Biochemist: What surface of the target does this antibody Fv cover?

Structural biologist: The target is a 3-hydroxyacyl-ACP dehydratase from Elusimicrobiaceae, possibly just one domain of it. The Fv lies across several strands and neighboring loops, where hydrophobic side chains mix with polar groups and exposed backbone. Every structure and outcome here is computed, with no binding measurement behind it.

Biochemist: I have the sequences, numbered consecutively along each chain rather than by an antibody scheme.

Target: MSLETALKNCFTGRRENRFLYLIPPGFPAFEGHFPGNPLLPAVCQTGLCADALSRQEGKPLEISAVARAKFMRPVLPGAQVQITLTPRPDGKTLCELADPISGQKFSQIIVQVKERV

Starting Fv: VH: QVQLQESGPGLVAPSQSLSITCTVSGFSLTDYVVNWVRQPPGKGLEWLGMILPGGATYYNSALKSRLSISKDNSKSQVFLKMNSLHTDDTARYYCARSDILRMAYWGQGTTLTVSS VL: DIVLTQSPASLSASVGETVTITCRASGNVRNYVAWYQQKQGKSPQLLVYYYSKLADGVPSRFSGSGSGTQYSLKINSLQPEDFGSYYCQHVVDFVTTFGGGTKLEIK

Folding the sequences together gives this model.
Amino acid sequence: MSLETALKNCFTGRRENRFLYLIPPGFPAFEGHFPGNPLLPAVCQTGLCADALSRQEGKPLEISAVARAKFMRPVLPGAQVQITLTPRPDGKTLCELADPISGQKFSQIIVQVKERV
Amino acid sequence: QVQLQESGPGLVAPSQSLSITCTVSGFSLTDYVVNWVRQPPGKGLEWLGMILPGGATYYNSALKSRLSISKDNSKSQVFLKMNSLHTDDTARYYCARSDILRMAYWGQGTTLTVSS
Amino acid sequence: DIVLTQSPASLSASVGETVTITCRASGNVRNYVAWYQQKQGKSPQLLVYYYSKLADGVPSRFSGSGSGTQYSLKINSLQPEDFGSYYCQHVVDFVTTFGGGTKLEIK
Repeated sequence: MSLETALKNCFTGRRENRFLYLIPPGFPAFEGHFPGNPLLPAVCQTGLCADALSRQEGKPLEISAVARAKFMRPVLPGAQVQITLTPRPDGKTLCELADPISGQKFSQIIVQVKERV
Repeated sequence: QVQLQESGPGLVAPSQSLSITCTVSGFSLTDYVVNWVRQPPGKGLEWLGMILPGGATYYNSALKSRLSISKDNSKSQVFLKMNSLHTDDTARYYCARSDILRMAYWGQGTTLTVSS
Repeated sequence: DIVLTQSPASLSASVGETVTITCRASGNVRNYVAWYQQKQGKSPQLLVYYYSKLADGVPSRFSGSGSGTQYSLKINSLQPEDFGSYYCQHVVDFVTTFGGGTKLEIK
């Protein structure tokens, strides 16, 4: 199973511009990242942003650039992640990853996307 | 407005199979989880399983060998199938929408009686 | 699988009283606990999720608390519409379990 497919399979719900994911303890990217201290890699977090944007726009999108990324807290095995998408005046999108219930922030990622052909 | 409605056979004989349909409206099955929950007369709630937006299914481990959950996104329908029925399967069967942690929308339920 | 043990199984109380219902988990549920109310002949209704968050439209006389393996639902100043059955529920790793329920009856 590809990492992209595994990330898509974590999706559990949507409310307007908010997209919910549950990252299972057995998620493939935890293996080797890191032994004894499993954390969701940054590339998986940007992959979730691409998935959320593709769902919002109703078409396959891929990230063409990451303009800025700030990681405040690790996403641990079993975490629920809410991704909030906010359009920016410059045409990029702010992706805010947070615990949907406590509001505790994981990361903020500003991305530019293009349609996957 | 979000609605879920269960429909089933009402009465079945032991050893036969159950098929119950949950018809939803006001949301897309590609956006939410649907759970199946049952309640025997005078007893508590028992989670049976769920189907995720992407089609992955999870089941109550005690019942998993007899259960199958599937859906048709285009028809807005979720299906519960249960094999090898016995009288202990007599219950009210509900479907409920969730985002995993919160089952905020429930159908009215449909009663299944397993009796000869 | 995690088992939820609710206590008491039944409880009698008068309008205006404060009651507490408890839910004990056989393992750590990381605060992913919800509480449901079910009135006779009706479907369950969500009251509390993530141990302490009130669902939309739920009166503030309801409150949830707890941590680790011990969780509680408190109902202050009982109203006539609060009588019925209450269930705790957890989710861990896509597996859901309900507690055995607590029947709250009018004294």

Structural biologist: That Fv is our first reference, and a mutant takes its place only by improving on it. CDR-H1 hydrogen-bonds to the backbone of target R14, CDR-H2 rests on F11 and T12, and CDR-H3 reaches T12, L20, L22, Q80 and I101. VL adds contacts with target L22, P24, P25 and I101.

Biochemist: What does VH D31M do?

Structural biologist: It is predicted to be strongly deleterious. D31, in CDR-H1, lies against target R14 and shares a backbone-to-backbone hydrogen bond with it. With methionine, the Fv has no reliable placement. Methionine has the same backbone groups, so I infer that the short, acidic side chain matters beside the arginine.

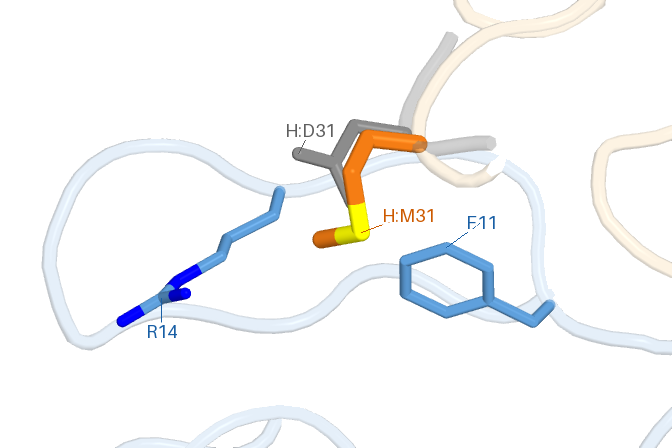
VH D31M near target F11 and R14, with the old side chain gray, the new one orange and target residues blue. Here and below, any dashes link polar atoms that lie close in one sampled model; the text counts only contacts that most of the models share.

Biochemist: And VH D31E with VL F94Y?

Structural biologist: That mutant is much less likely to bind, by the model, and its position is uncertain. Glutamate keeps the charge near target R14 but is longer. Tyrosine adds a hydroxyl to a CDR-L3 ring that sits against nonpolar target L22 and P24. Both mutations look conservative, and either could be responsible.

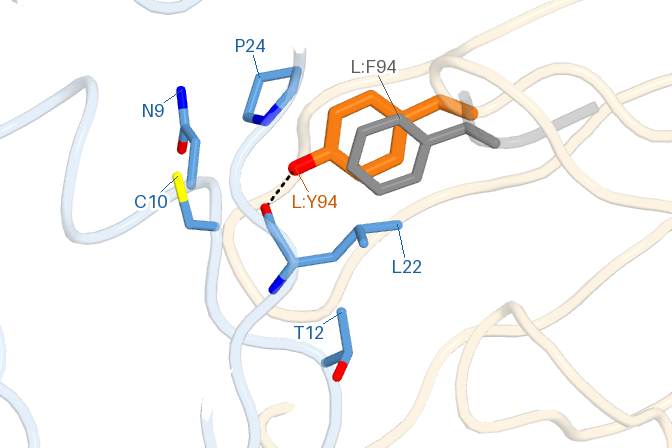
VL F94Y with target T12, L22 and P24.

Biochemist: What about VH P53L plus VH I100M?

Structural biologist: They are predicted to destabilize the complex severely. P53, in CDR-H2, rests on target F11 and T12, while I100, in CDR-H3, meets T12 and L22. Both replacements are hydrophobic, yet no dependable arrangement emerges, so shape may matter more than greasiness at one or both sites.

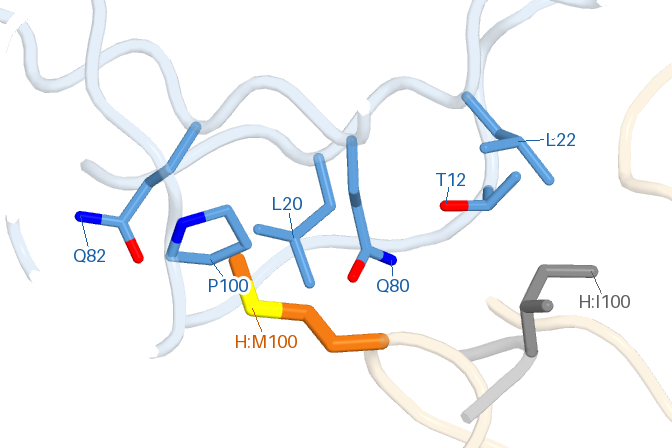
VH I100M, overlaid on the reference pose, with target T12, L20, L22 and Q80.

Biochemist: VH P53N on its own?

Structural biologist: Strongly deleterious, the model predicts, and it cannot place the Fv with confidence. Proline offers target F11 and T12 a compact nonpolar ring while restraining its own loop. Asparagine does neither, which plausibly explains the loss.

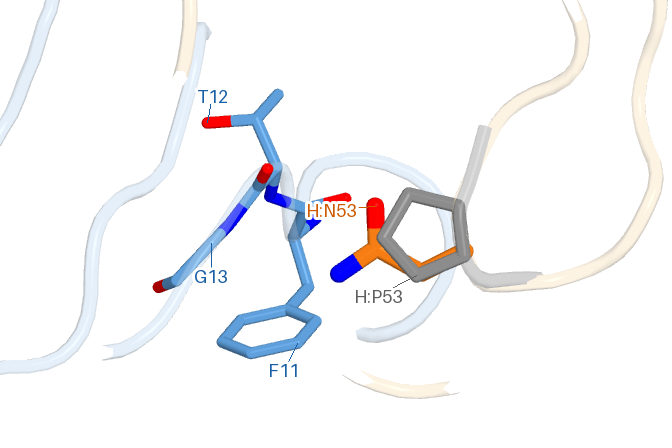
VH P53N, overlaid on the reference pose, beside target F11, T12 and G13.

Biochemist: How does VH D31T fare with VL F94V?

Structural biologist: The pair is predicted to be deleterious. Threonine removes the charge beside target R14, and valine offers L22 and P24 less surface than phenylalanine. The binding mode is unresolved, and I can't divide the blame.

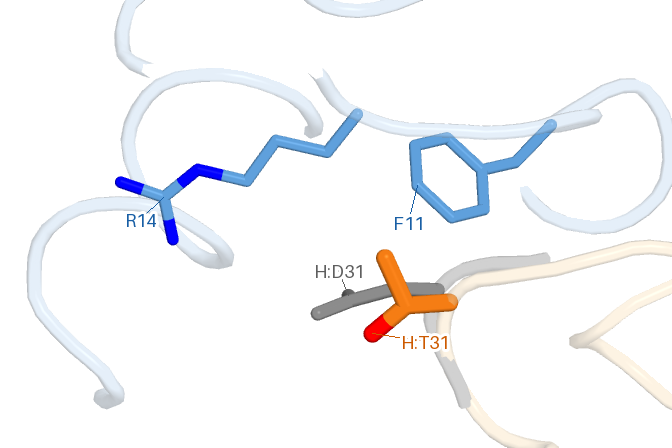
VH D31T beside target F11 and R14.

Biochemist: Take VH P53F and VL F94K.

Structural biologist: By the model, that Fv is far less likely to bind. A bulky ring replaces the proline at target F11 and T12, and a charge replaces the ring at L22 and P24. Crowding or a poorly solvated lysine could each hurt, but the structure is too uncertain to tell.

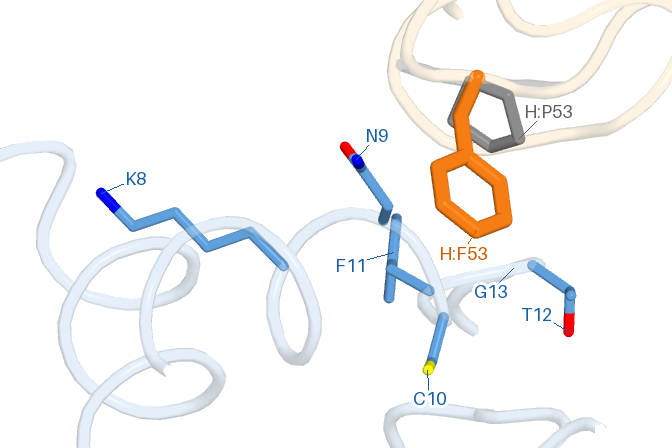
VH P53F, overlaid on the reference pose, with target residues K8 through G13.

Biochemist: What happens with VH L101T?

Structural biologist: It is predicted to destabilize the complex. This CDR-H3 leucine lies against target Q80 and I101. Threonine is shorter and more polar, so it probably covers that patch poorly, and the Fv loses its well-defined position.

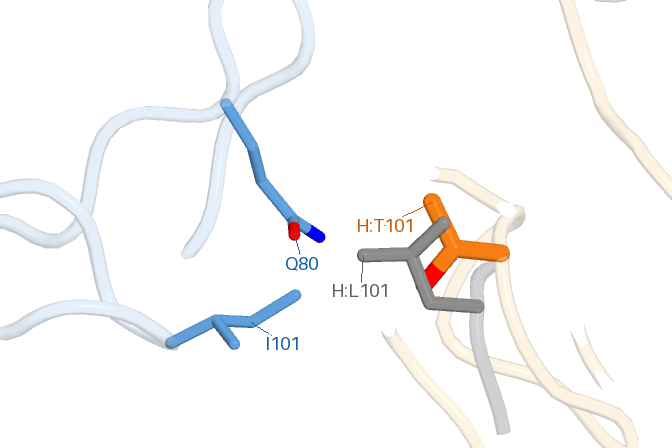
VH L101T with target Q80 and I101.

Biochemist: And VH L101E?

Structural biologist: Also deleterious in the prediction, again without a trustworthy placement. Glutamate has the reach that threonine lacks, but brings a charge to where leucine meets target Q80 and I101. Together, these mutants suggest that the site prefers a nonpolar side chain.

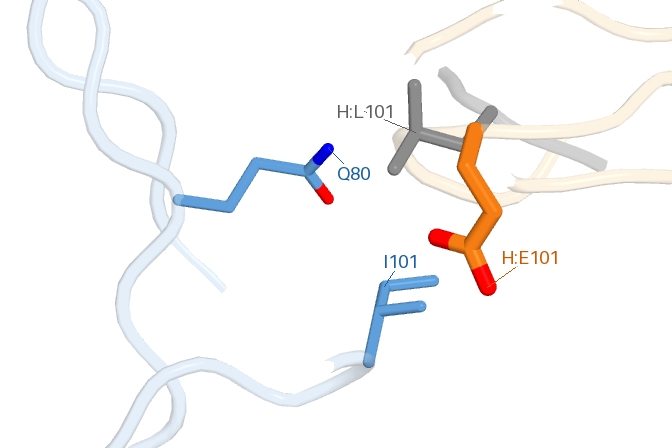
VH L101E with target Q80 and I101.

Biochemist: Suppose we combine VH P53S and VL R30L.

Structural biologist: The model makes binding much less likely and leaves the orientation unsettled. R30, in CDR-L1, only grazes target P77 and G78, whereas serine removes the proline ring from F11 and T12. Given VH P53N, I suspect the serine, though it isn't isolated.

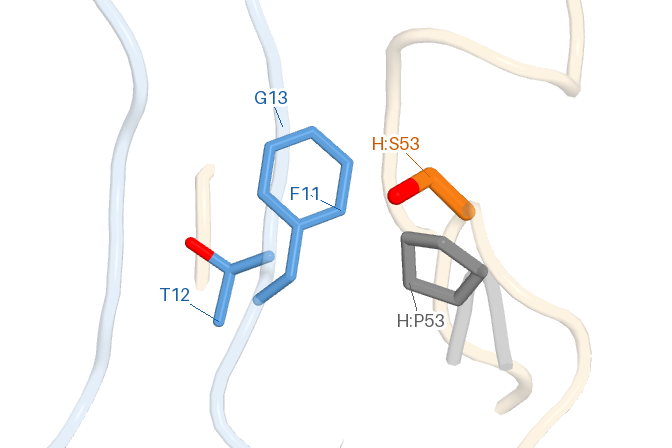
VH P53S near target F11, T12 and G13.

Biochemist: What about VH D31S alongside VH P53S?

Structural biologist: A large destabilization is predicted, with no firm placement. Two small polar residues replace the contacts with target R14, F11 and T12. Serine adds little bulk, so lost packing, charge or rigidity seems likelier than crowding.

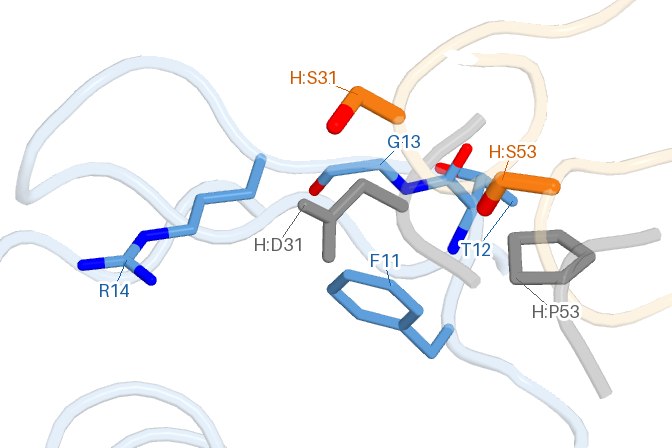
VH D31S and VH P53S along target F11, T12, G13 and R14.

Biochemist: And VH P53N paired with VH R102I?

Structural biologist: That mutant is predicted to be deleterious. R102, in CDR-H3, sits near target R15, so isoleucine removes a possible repulsion, while asparagine again gives up the ring at F11 and T12. The drop is smaller than with VH P53N alone, but neither mutant docks convincingly, so that only hints at a benefit.

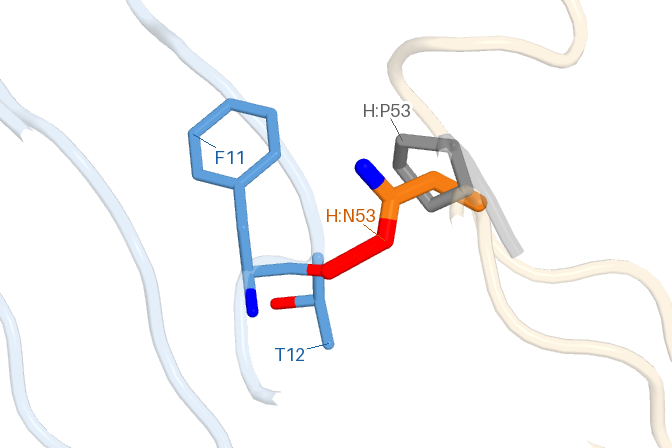
VH P53N beside target F11 and T12.

Biochemist: What does VH I100G do?

Structural biologist: It is predicted to stabilize the complex greatly, and this mutant becomes the reference. The isoleucine's contacts with target T12 and L22 disappear, but the glycine backbone hydrogen-bonds to Q80. VH D99 gains a backbone hydrogen bond to target T12, and VH L101 now meets L20. I infer that less bulk and more backbone freedom let CDR-H3 settle against the strands. A side chain can touch the target and still be in the way.

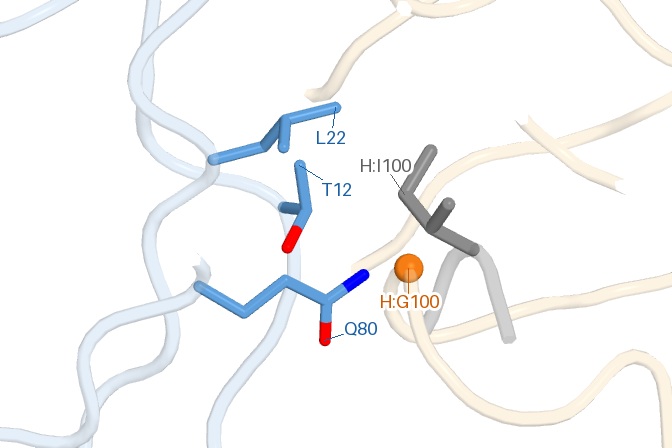
VH I100G with target T12, L22 and Q80.

Biochemist: On that background, VH G54E with VL D93N?

Structural biologist: The combination is predicted to be beneficial, and both mutations carry forward. G54, in CDR-H2, has no consistent contact, whereas glutamate lies against target K8 and R55 and forms a salt bridge with R55. VL residue 93 touches target P25 both before and after. The charge pairing is the more visible explanation, but this mutant cannot separate the two.

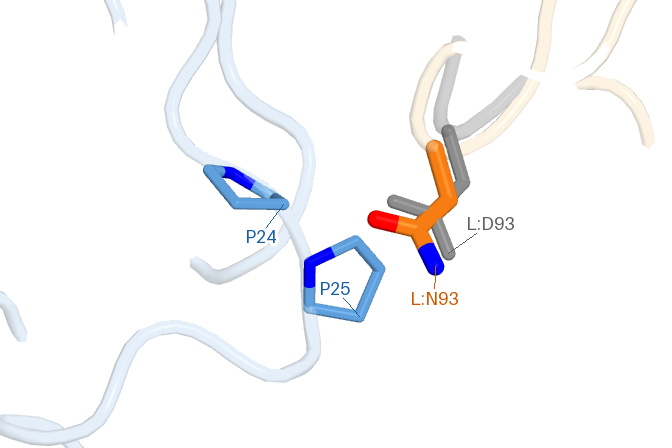
VL D93N beside target P24 and P25.

Biochemist: How about VH L52I and VH R102Y?

Structural biologist: Together they are predicted to be strongly deleterious. L52 only brushes target N9 and F11, while isoleucine sits more firmly on N9. Tyrosine removes the like charge near R15 but finds no steady partner. VH L101 gains target L22, yet VH E54 loses its packing against R55, and VH D99 loses both its T12 hydrogen bond and its L20 contact. Both loops may shift, though I can't say which mutation drives that.

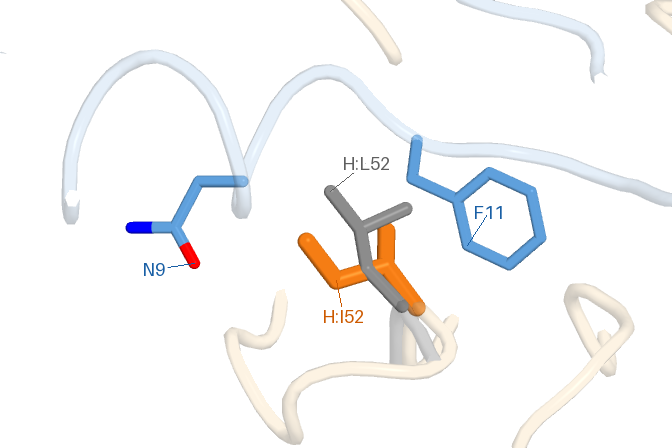
VH L52I with target N9 and F11.

Biochemist: VH Y32N together with VH P53E?

Structural biologist: Far less likely to bind, by the model, with no credible docking. Y32 hydrogen-bonds to the backbone of target R14, which the shorter asparagine may not reach. Glutamate puts a charge where proline meets F11 and T12. Either could be costly.

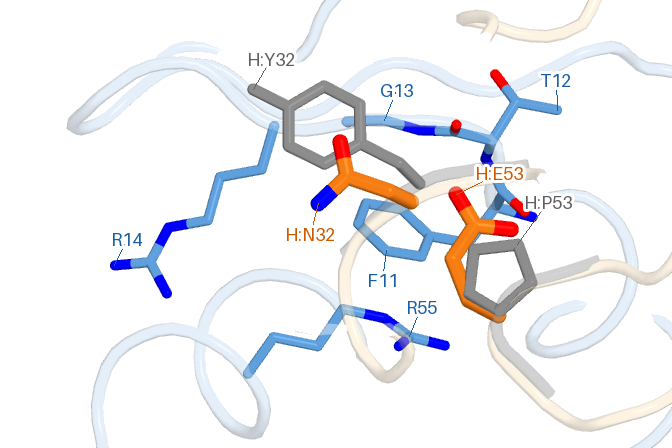
VH P53E and VH Y32N, overlaid on the reference pose, with target F11, T12, R14 and R55.

Biochemist: And VH T30S with VH D31L?

Structural biologist: They are predicted to destabilize the complex substantially, leaving its geometry in doubt. T30 makes only glancing contact with target F11 and R55, while leucine removes the aspartate beside R14. The resemblance to VH D31M points toward position 31, without clearing the serine.

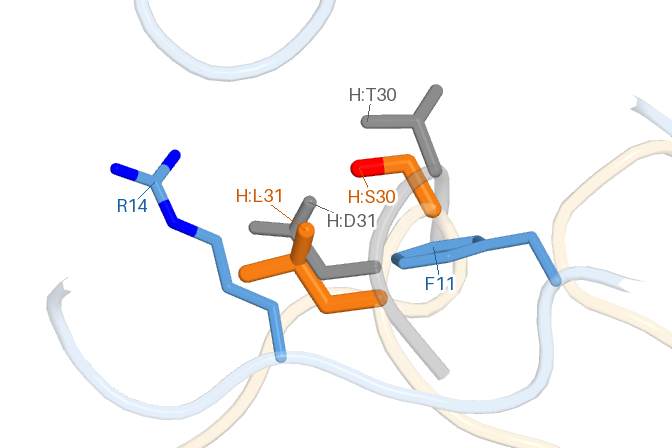
VH D31L and VH T30S near target F11 and R14.

Biochemist: What if VH E54G restores the glycine?

Structural biologist: The reversal is predicted to be deleterious. The salt bridge to target R55 and the packing against K8 and R55 vanish, leaving only a faint touch on N9. Because VL N93 stays in place, this isolates the glutamate's contribution, and the reference keeps it.

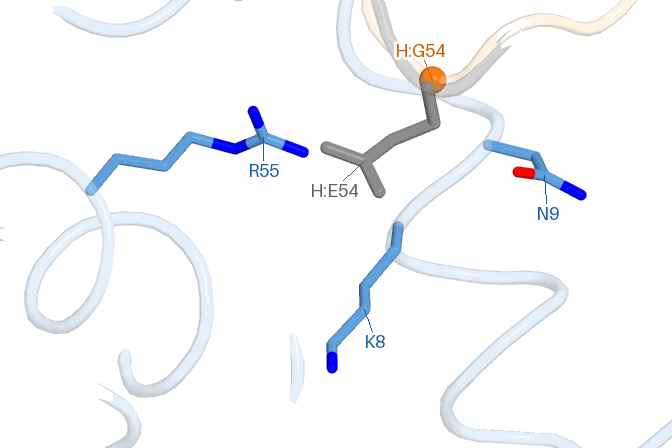
VH E54G with target K8, N9 and R55.

Biochemist: What about VH A56V with VH R102S?

Structural biologist: That mutant is more likely to bind, by the model, and becomes the reference. In CDR-H2, valine reaches target N9, where alanine has no steady contact. Serine makes no lasting contact but removes the positive charge near R15. VH Y32 gains target G13, VH D99 gains a hydrogen bond to Q80, and VH L101 trades L20 for L22. Meanwhile, VH D99 loses target L20, and VH G100 loses its bond to Q80. Neither mutation earns the credit alone, and the mutants carrying VH R102I and R102Y show that removing the charge guarantees nothing.

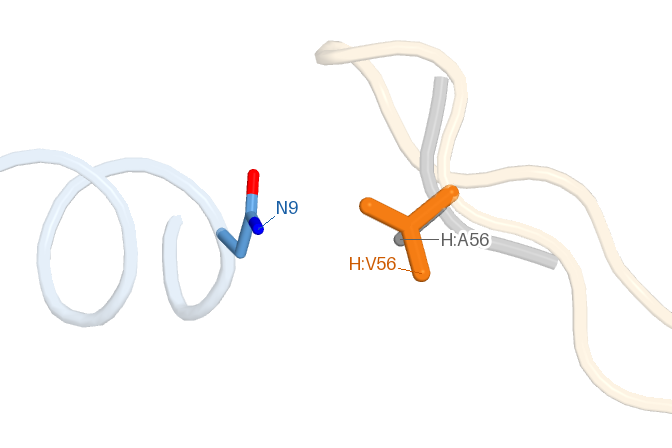
VH A56V beside target N9.

Biochemist: Which design comes out best overall?

Structural biologist: That one, carrying VH G54E, A56V, I100G and R102S plus VL D93N. It is predicted to be far more likely to bind than the starting Fv, and its interface is modeled with confidence.

Final Fv: VH: QVQLQESGPGLVAPSQSLSITCTVSGFSLTDYVVNWVRQPPGKGLEWLGMILPEGVTYYNSALKSRLSISKDNSKSQVFLKMNSLHTDDTARYYCARSDGLSMAYWGQGTTLTVSS VL: DIVLTQSPASLSASVGETVTITCRASGNVRNYVAWYQQKQGKSPQLLVYYYSKLADGVPSRFSGSGSGTQYSLKINSLQPEDFGSYYCQHVVNFVTTFGGGTKLEIK

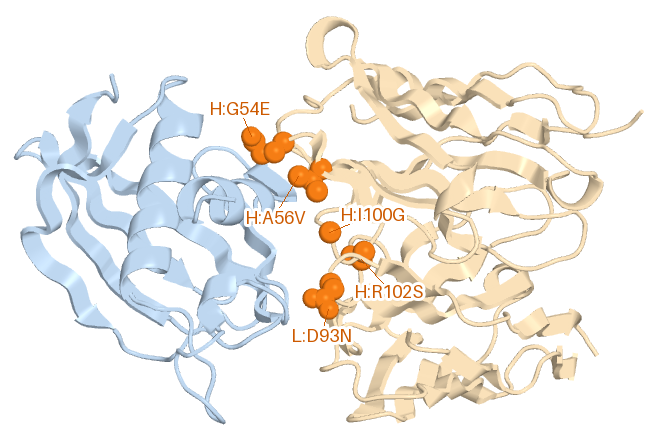
The whole final complex, with the target pale blue, the Fv pale orange and side chains that differ from the start as orange spheres.

Biochemist: So what does this target want from a binder?

Structural biologist: Along target F11 to R14, the predictions favor aspartate at VH 31, tyrosine at VH 32 and proline at VH 53, with VH V33 resting on T12. They favor an acid at VH 54 for target R55. In CDR-H3, they favor glycine at 100, between D99, which hydrogen-bonds to target T12 and Q80, and a leucine at 101 covering L22 and Q80. Valine at VH 56 and serine at VH 102 are supported only as a pair.

On the VL side, F94 covers target T12, L22 and P24, while Y50 and K53 meet I101. VL R30, Y32 and N93 hydrogen-bond to the target backbone at P77, G78 and Q80, and G26, respectively, though no mutant tests these VL positions singly.

The predictions argue against replacing VH D31 or P53, putting polar residues at VH 101, or keeping a bulky isoleucine at VH 100. They also suggest leaving VL F94 alone, although its replacements always come with another mutation.